# Nanobody variants against an anti-sigma-factor antagonist

Target, an anti-sigma-factor antagonist from Desulfonatronovibrionaceae: MQGEENQLVLKIDQNIVSANAKEIKEKLKESIPQESGTLVVDLGQVDQVDSIGVGVLIATFNSLKKEGKGFKLVNVDDNLYNLFQVMRLNKHFEIEGKN

Starting nanobody: QVQLVESGGGLVQAGGSLRLSCAASGSIINILDTGWYRQAPGKQRELVAAIDFNGRTNYADSVKGRFTISRGNAKNTVYLQMNSLSVEDTAVYYCAALVLEDDDDDDSIHQYTYWGQGTQVTVSS

Predicted starting complex, target first:
């Protein structure tokens, strides 16, 4: 639980797919905590993530990890949750499902 | 590690059809996309068709309506059905897979593209 007392929550309001990946990548970069802390990404309105979208999440995680900051996904629907577990992303950062 | 083996290339007359196969071995569970690229002499390698882990497909404009990418029942094989072939389709066709790999040393996650050795498709008039 070290390094997670400061949290910045970003709510994504669209699916994370190739058509909007650049916009979402910029939003994620702008939301990185300036001090030590954790970026929490709320996926409650996200139903689909394609391969480009997975790449965006991974690039964000790698950037935060380089700076010693945390990364966490919350409100992930069941299908996305299972997908991320199959990809073993939950080994690298915390992923919480809905409810 | 993922290894890819293409098959199904050859010589075909214009208007004909071919079906390419790409068999993947190794850890297929962490493959994001599998696709076909082609490279004609003197040209850059270009995307032909791809299928992602959700089954969504993407096609180059030049092949839409003529080529179909699909995934086999075994999930480790991807096919490219090529119909209505023309001489402009002559190229080496490469299977490629975009894979997630984690780095044991620093616990980061990387995307890496694995390529097959290619299979020649030649369309004669």
């Amino acid at each position: 639980m070290q390094g997670e007392e400061n949290q910045l929550v970003l709510k994504i309001d669209q699916n994370i797919v190739s058509a909007n990946a650049k916009e979402i990548k910029e939003k994620l970069k702008e939301s990185i905590p300036q001090e030590s802390g954790t970026l929490v990404v709320d996926l409650g309105q996200v139903d689909q993530v394609d391969s480009i979208g997975v790449g965006v999440l991974i690039a964000t995680f790698n950037s935060l990890k380089k700076e010693g900051k945390g990364f966490k996904l919350v409100n992930v629907d069941d299908n996305l949750y299972n997908l991320f577990q199959v990809m073993r992303l939950n080994k690298h950062f915390e992923i919480e499902g809905k409810n | 590690q993922v290894q890819l083996v293409e098959s199904g290339g050859g010589l075909v007359q214009a208007g004909g059809s071919l079906r390419l196969s790409c068999a993947a071995s190794g850890s297929i569970i962490n493959i994001l996309d599998t696709g076909w690229y082609r490279q004609a002499p003197g040209k850059q390698r270009e995307l032909v068709a791809a299928i992602d882990f959700n089954g969504r497909t993407n096609y180059a404009d030049s092949v839409k309506g003529r080529f179909t990418i699909s995934r086999g029942n075994a999930k480790n094989t991807v096919y490219l059905q090529m119909n209505s072939l023309s001489v402009e389709d002559t190229a080496v066709y490469y299977c490629a897979a975009l894979v997630l790999e984690d780095d044991d040393d620093d616990d980061s996650i990387h995307q890496y593209t694995y390529w097959g050795q290619g299979t020649q498709v030649t369309v004669s008039s």

The site was largely helical. The binder's CDR1 and CDR2 lay around target Ser51, Val54 and Met87, while CDR3 reached target Ile58, Phe61 and His92. Numbering is sequential along each chain, and residues belong to the binder unless marked as the target's. All structures and binding effects were computed, and none is an experimental finding.

## Variant 1: asparagine in place of Asp33, tryptophan in place of Leu100, lysine in place of Ile109

In the starting design, the first reference, Asp33 hydrogen-bonded to target Ser51. Leu100 packed against target Ile58 and Met87, and Ile109 against target Ile58, Phe61 and His92. The triple mutation compromised predicted affinity. No reliable pose emerged, possibly because a bulky ring or a charge suited this nonpolar patch poorly.

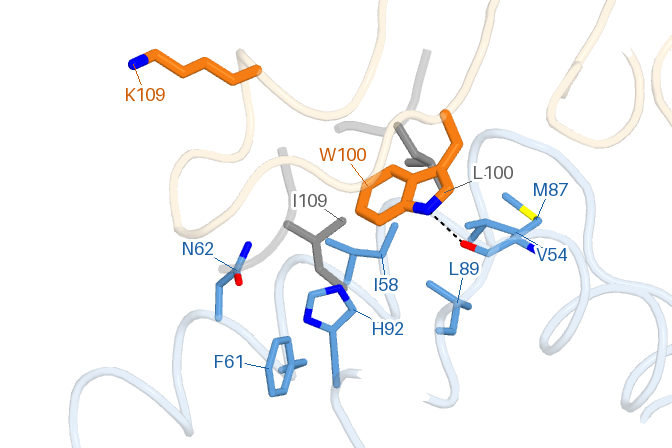
Tryptophan in place of Leu100 and lysine in place of Ile109 near target Ile58, Phe61 and Met87, with old side chains gray, new ones orange and target residues blue. The close-ups each come from a single predicted structure, whose polar contacts are dashed; only those that persist from model to model count as bonds in the text.

## Variant 2: tyrosine in place of Asp33, arginine in place of Asp52, glutamate in place of Arg56

Asp33 and Arg56 hydrogen-bonded to target Ser51 and Gln48, respectively, and Asp52 grazed target Asp50. The model returned greatly impaired binding. The binder could not be placed with confidence, leaving no contacts to explain the loss.

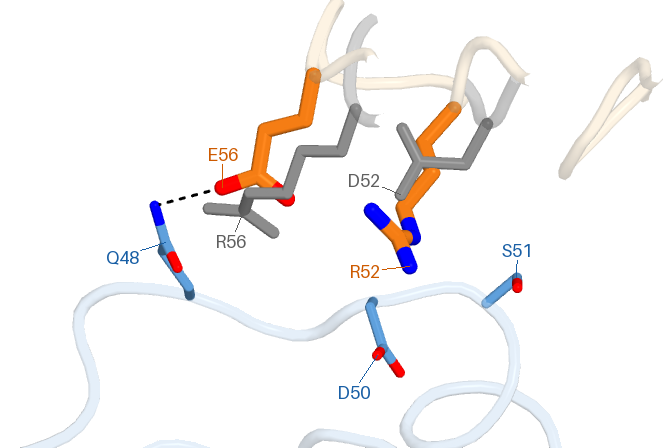
Glutamate in place of Arg56 and arginine in place of Asp52, near target Gln48, Asp50 and Ser51.

## Variant 3: lysine in place of Asp33, glycine in place of Asp107

Asp33 hydrogen-bonded to target Ser51, and the backbone of Asp107 to target His92. With these edits made, predicted binding went up, and this became the reference. Lys33 only brushed target Ser51 and Ile52, as Gly107 did target Phe61, Lys65 and His92. Such light contacts did not explain the gain, though shedding negative charge may have helped.

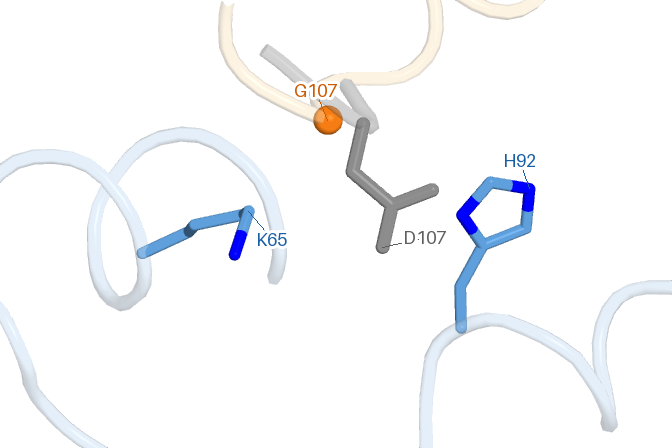
Glycine in place of Asp107, near target Lys65 and His92.

## Variant 4: leucine in place of Asp102, tyrosine in place of Asp106

Asp102 hydrogen-bonded to target His92, and Asp106 lightly touched target Lys65. Under these edits, predicted binding was worse. Leu102 packed against target Arg88 and His92, and the Tyr106 backbone bonded to target Lys65. These contacts perhaps failed to repay the lost hydrogen bond, which a leucine side chain cannot make.

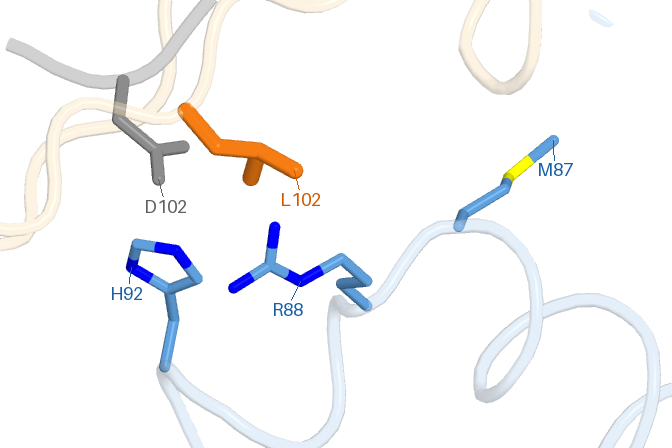
Leucine in place of Asp102, near target Arg88 and His92.

## Variant 5: tyrosine in place of both Asn30 and Leu32

Asn30 skimmed target Val86 and Met87, and Leu32 rested on the latter. The double mutation reduced predicted affinity. Tyr30 packed against target Val86 and Met87, and Tyr32 against target Val54 and Met87. Despite the added contact, one ring may have fitted awkwardly.

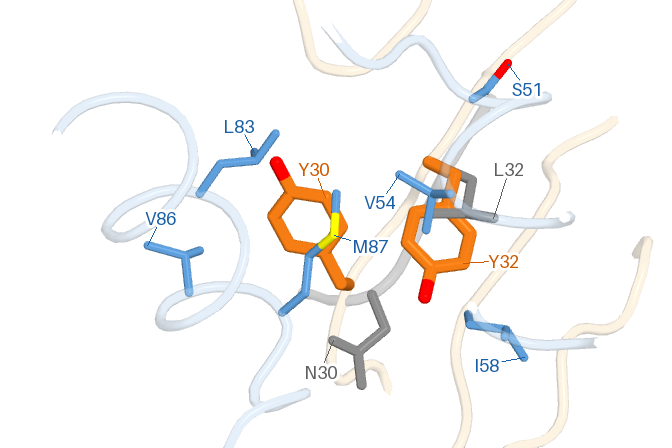
Tyrosine in place of Leu32 and Asn30, near target Val54, Val86 and Met87.

## Variant 6: arginine in place of Asp52, isoleucine in place of Leu100

Asp52 lay at the edge of target Asp50 and Ser51, and Leu100 sat against target Ile58. Modelled binding was severely impaired, with no dependable pose. Arginine may have been too long for position 52, although the branching of Ile100 could also have mattered.

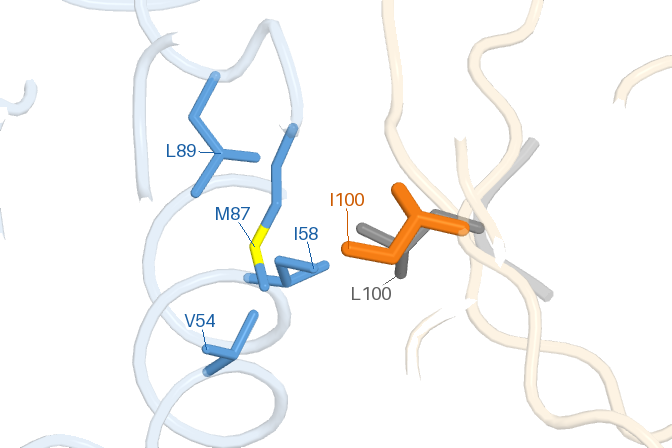
Isoleucine in place of Leu100, near target Ile58 and Met87.

## Variant 7: serine in place of Asp52, isoleucine in place of Leu100, leucine in place of Ile109

Asp52 grazed target Asp50 and Ser51. Leu100 and Ile109 shared target Ile58, with Ile109 also reaching target Phe61 and His92. With these substitutions, predicted binding went down sharply, and the pose was uncertain. Both this variant and the previous one had changed Asp52 and Leu100, suggesting that at least one was important.

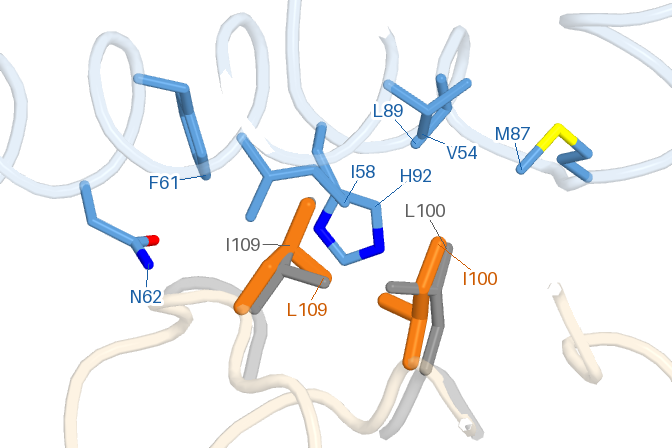
Leucine in place of Ile109 and isoleucine in place of Leu100, near target Ile58, Phe61 and His92.

## Variant 8: proline in place of Asp102, alanine in place of Gly107

Asp102 hydrogen-bonded to target His92, and Gly107 brushed target Phe61, Lys65 and His92. Under this pair, computed binding was worse. Pro102 still packed against target His92 but made no hydrogen bond, and Ala107 kept the same faint contacts. The missing bond or a stiffer loop could have been responsible.

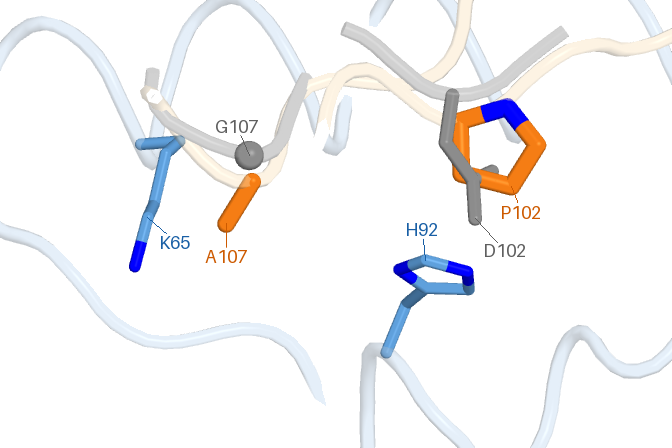
Alanine in place of Gly107 and proline in place of Asp102, near target Lys65 and His92.

## Variant 9: histidine in place of Lys33, threonine in place of Arg56, leucine in place of Ile109

Lys33 skimmed target Ser51 and Ile52, and Arg56 hydrogen-bonded to target Gln48. Ile109 lay against target Ile58, Phe61 and His92, its backbone bonded to target Asn62. The triple mutation boosted predicted affinity and became the reference.

Leu109 preserved the isoleucine's contacts, His33 grazed target Ser51, and Thr56 had no lasting contact. Elsewhere, Asp52 gained hydrogen bonds to the side chain and backbone of target Ser51, and Asn30 gained one to the backbone of target Met87. The loops may have seated better, though no single edit could be credited.

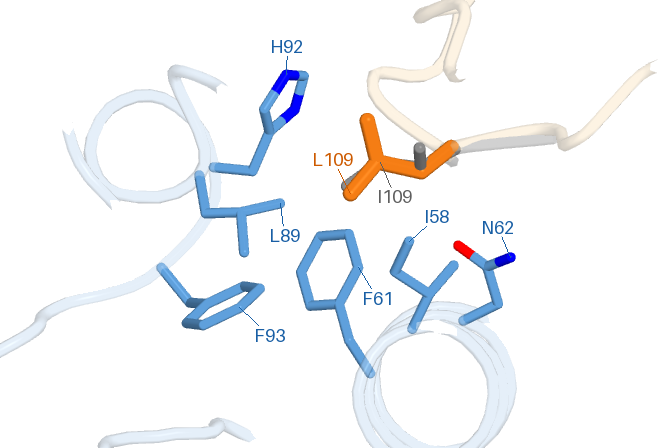
Leucine in place of Ile109, near target Ile58, Phe61, Asn62 and His92.

## Variant 10: valine in place of both Asn30 and Leu32, tyrosine in place of Asp52

Asn30 bonded to the backbone of target Met87, and Leu32 packed against target Val54 and Met87. Asp52 bonded to target Ser51, close to the like charge of target Asp50. The model gave greatly impaired binding and no trustworthy pose. Lost hydrogen bonds or crowding by tyrosine plausibly outweighed any relief of repulsion.

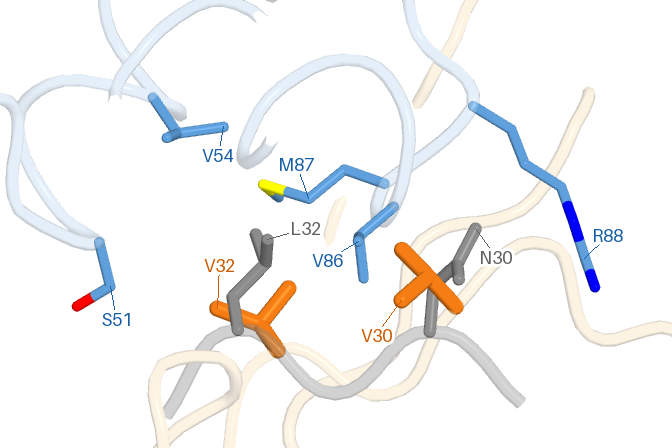
Valine in place of Asn30 and Leu32, near target Val54, Val86 and Met87.

## Variant 11: leucine in place of Phe53, isoleucine in place of Leu109

Phe53 nestled among target Val49, Asp50, Ser51, Val54, Leu83 and Met87, while Leu109 covered target Ile58, Phe61 and His92. With both replaced, predicted binding went down. Ile109 retained the contacts, but Leu53 missed target Val49 and Val54. Asn30 and Asn54 lost hydrogen bonds to the target backbone, and Gln111 left target Ile58. Leucine probably underfilled the ring's space.

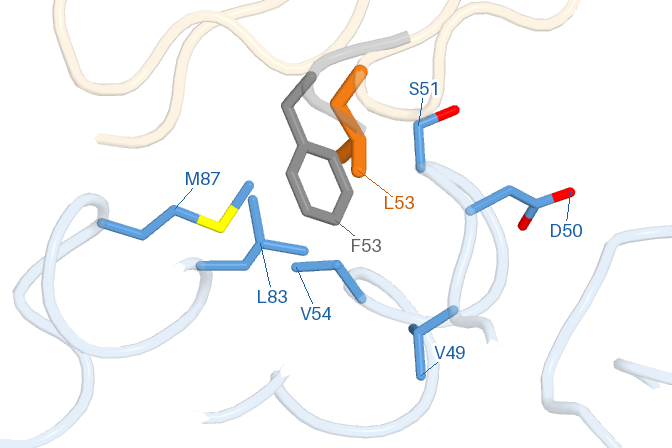
Leucine in place of Phe53, near target Val49, Val54, Leu83 and Met87.

## Variant 12: tyrosine in place of Asn30

Asn30 touched target Met87 and hydrogen-bonded to its backbone. Under this edit, predicted binding was better, making it the reference. Tyr30 packed against target Val86 and Met87, Ile29 gained target Arg88, and Leu100 gained target Met87. Asp52 also no longer sat close to the charge of target Asp50.

These changes apparently outweighed the hydrogen bonds lost at positions 30 and 54. The result implicated Tyr32 in variant 5, although the background differed.

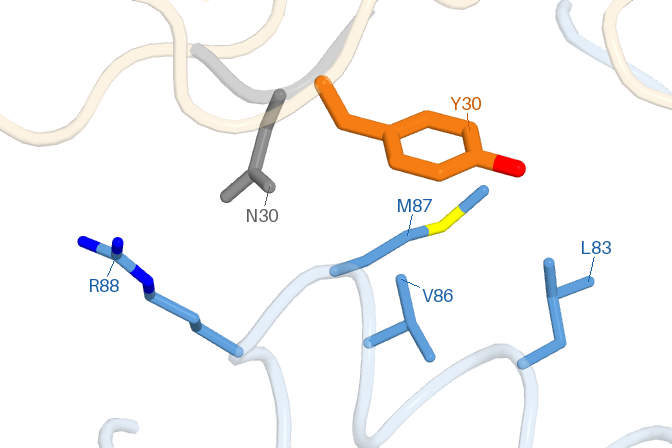
Tyrosine in place of Asn30, near target Val86, Met87 and Arg88.

## Variant 13: asparagine in place of both Tyr30 and Asp52

Tyr30 lay on target Val86 and Met87, and Asp52 hydrogen-bonded to target Ser51. The double mutation severely compromised predicted affinity and left no reliable pose. Only Asn52 distinguished this sequence from variant 9, which pointed to a need for the carboxylate, perhaps because both its oxygens can accept hydrogen bonds.

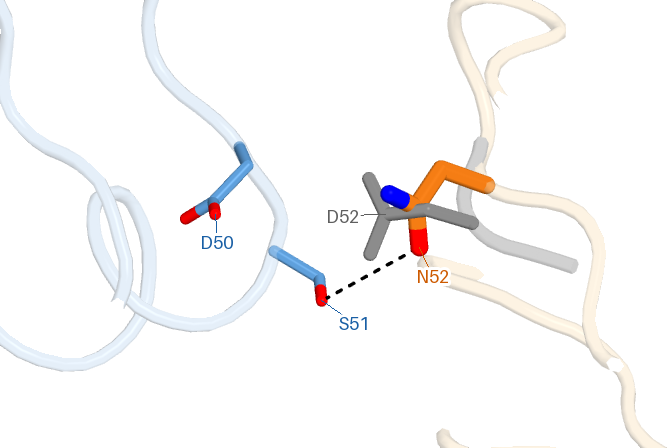
Asparagine in place of Asp52, near target Asp50 and Ser51.

## Variant 14: serine in place of Gln111

Gln111 leaned on target Ile58. Modelled binding was essentially unaltered, and the reference stayed. Ser111 made no persistent contact, so the glutamine's packing seemed dispensable.

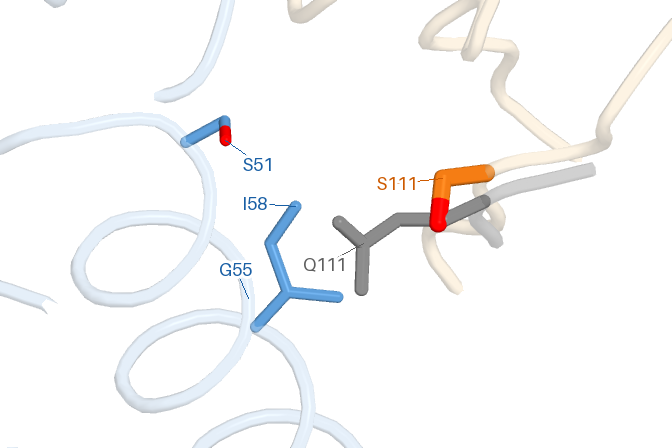
Serine in place of Gln111, near target Gly55 and Ile58.

## Variant 15: tryptophan in place of Phe53

Phe53 occupied the patch around target Val49, Val54, Leu83 and Met87. With tryptophan there, predicted binding went down. Trp53 touched all the same residues, so the contacts offered no explanation, though the larger ring may have fitted less comfortably.

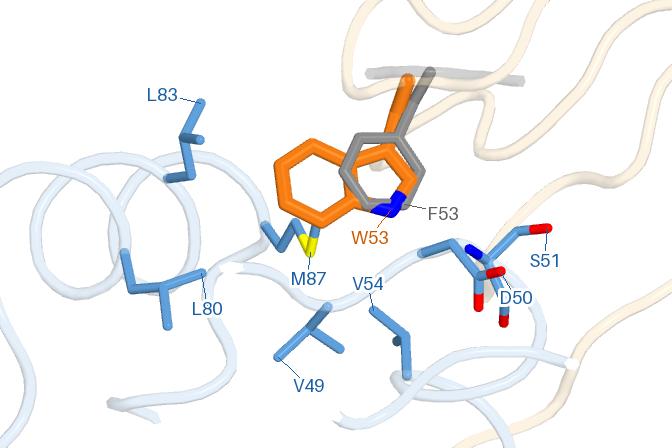
Tryptophan in place of Phe53, near target Val49, Val54, Leu83 and Met87.

## Variant 16: glycine in place of Leu32, tyrosine in place of Phe53

Leu32 and Phe53 both packed against target Val54 and Met87. Under these edits, computed binding was far worse, and the pose was unresolved. Removing leucine's nonpolar surface, burying a hydroxyl, or both could have caused this.

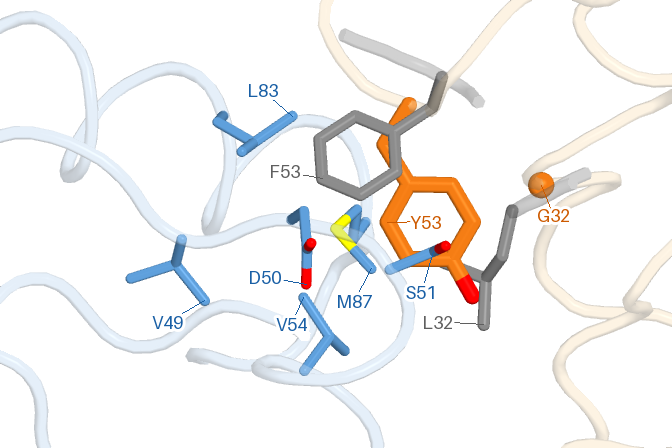
Tyrosine in place of Phe53 and glycine in place of Leu32, near target Val54, Leu83 and Met87.

## Variant 17: threonine in place of Asp52, alanine in place of Phe53

Asp52 hydrogen-bonded to target Ser51, and Phe53 covered the adjoining nonpolar patch. The double mutation cut predicted affinity steeply. Neither new residue kept a stable contact, Leu32 lost target Met87, and Gly107 lost a backbone hydrogen bond to target His92. Weakening CDR2's hold seemed to loosen the other loops too.

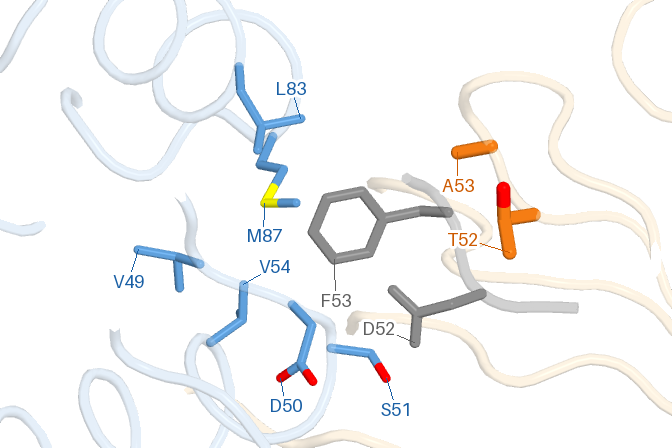
Alanine in place of Phe53 and threonine in place of Asp52, near target Ser51, Val54 and Met87.

## Variant 18: valine in place of Ile29

Ile29 rested against target Arg88. The model showed about the same binding, and the edit was not kept. Val29 packed against target Met87 and Arg88, suggesting that either branched side chain would serve.

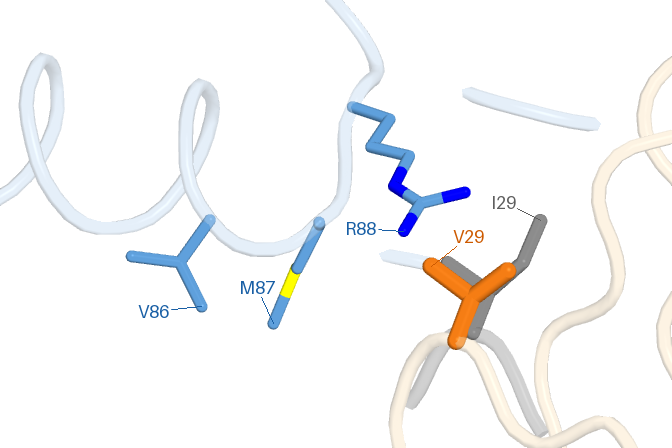
Valine in place of Ile29, near target Met87 and Arg88.

## The final design

Variant 12 was the best overall, with predicted binding far better than the start. It carried tyrosine in place of Asn30, histidine in place of Asp33, threonine in place of Arg56, glycine in place of Asp107 and leucine in place of Ile109.

Final sequence: QVQLVESGGGLVQAGGSLRLSCAASGSIIYILHTGWYRQAPGKQRELVAAIDFNGTTNYADSVKGRFTISRGNAKNTVYLQMNSLSVEDTAVYYCAALVLEDDDDDGSLHQYTYWGQGTQVTVSS

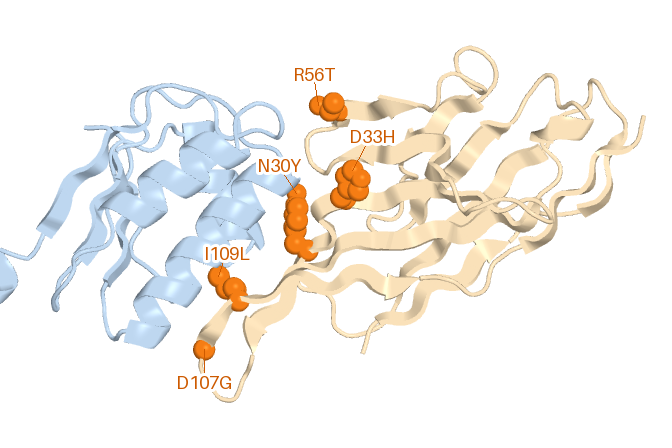
The final complex, with the target pale blue, the binder pale orange and side chains that differ from the start as orange spheres.

## What this target wants from a binder

The predictions favored a CDR2 anchor with aspartate at 52, hydrogen-bonded to target Ser51, and phenylalanine at 53, against target Val49, Val54, Leu83 and Met87. In CDR1, tyrosine at 30 and probably leucine at 32 were preferred for packing around target Met87.

The favored CDR3 had leucines at 100 and 109 on the nonpolar surface from target Met87 to Phe61, with Asp102 and the Gly107 backbone bonding to target His92. These choices, like His33 and Thr56, were tested only in combinations. Positions 29 and 111 tolerated smaller side chains.

The predictions disfavored every variant that replaced Asp52 or Phe53, even with residues as similar as asparagine or tryptophan. They also disfavored each combination that replaced Leu32, Leu100 or Asp102, including those that added contacts.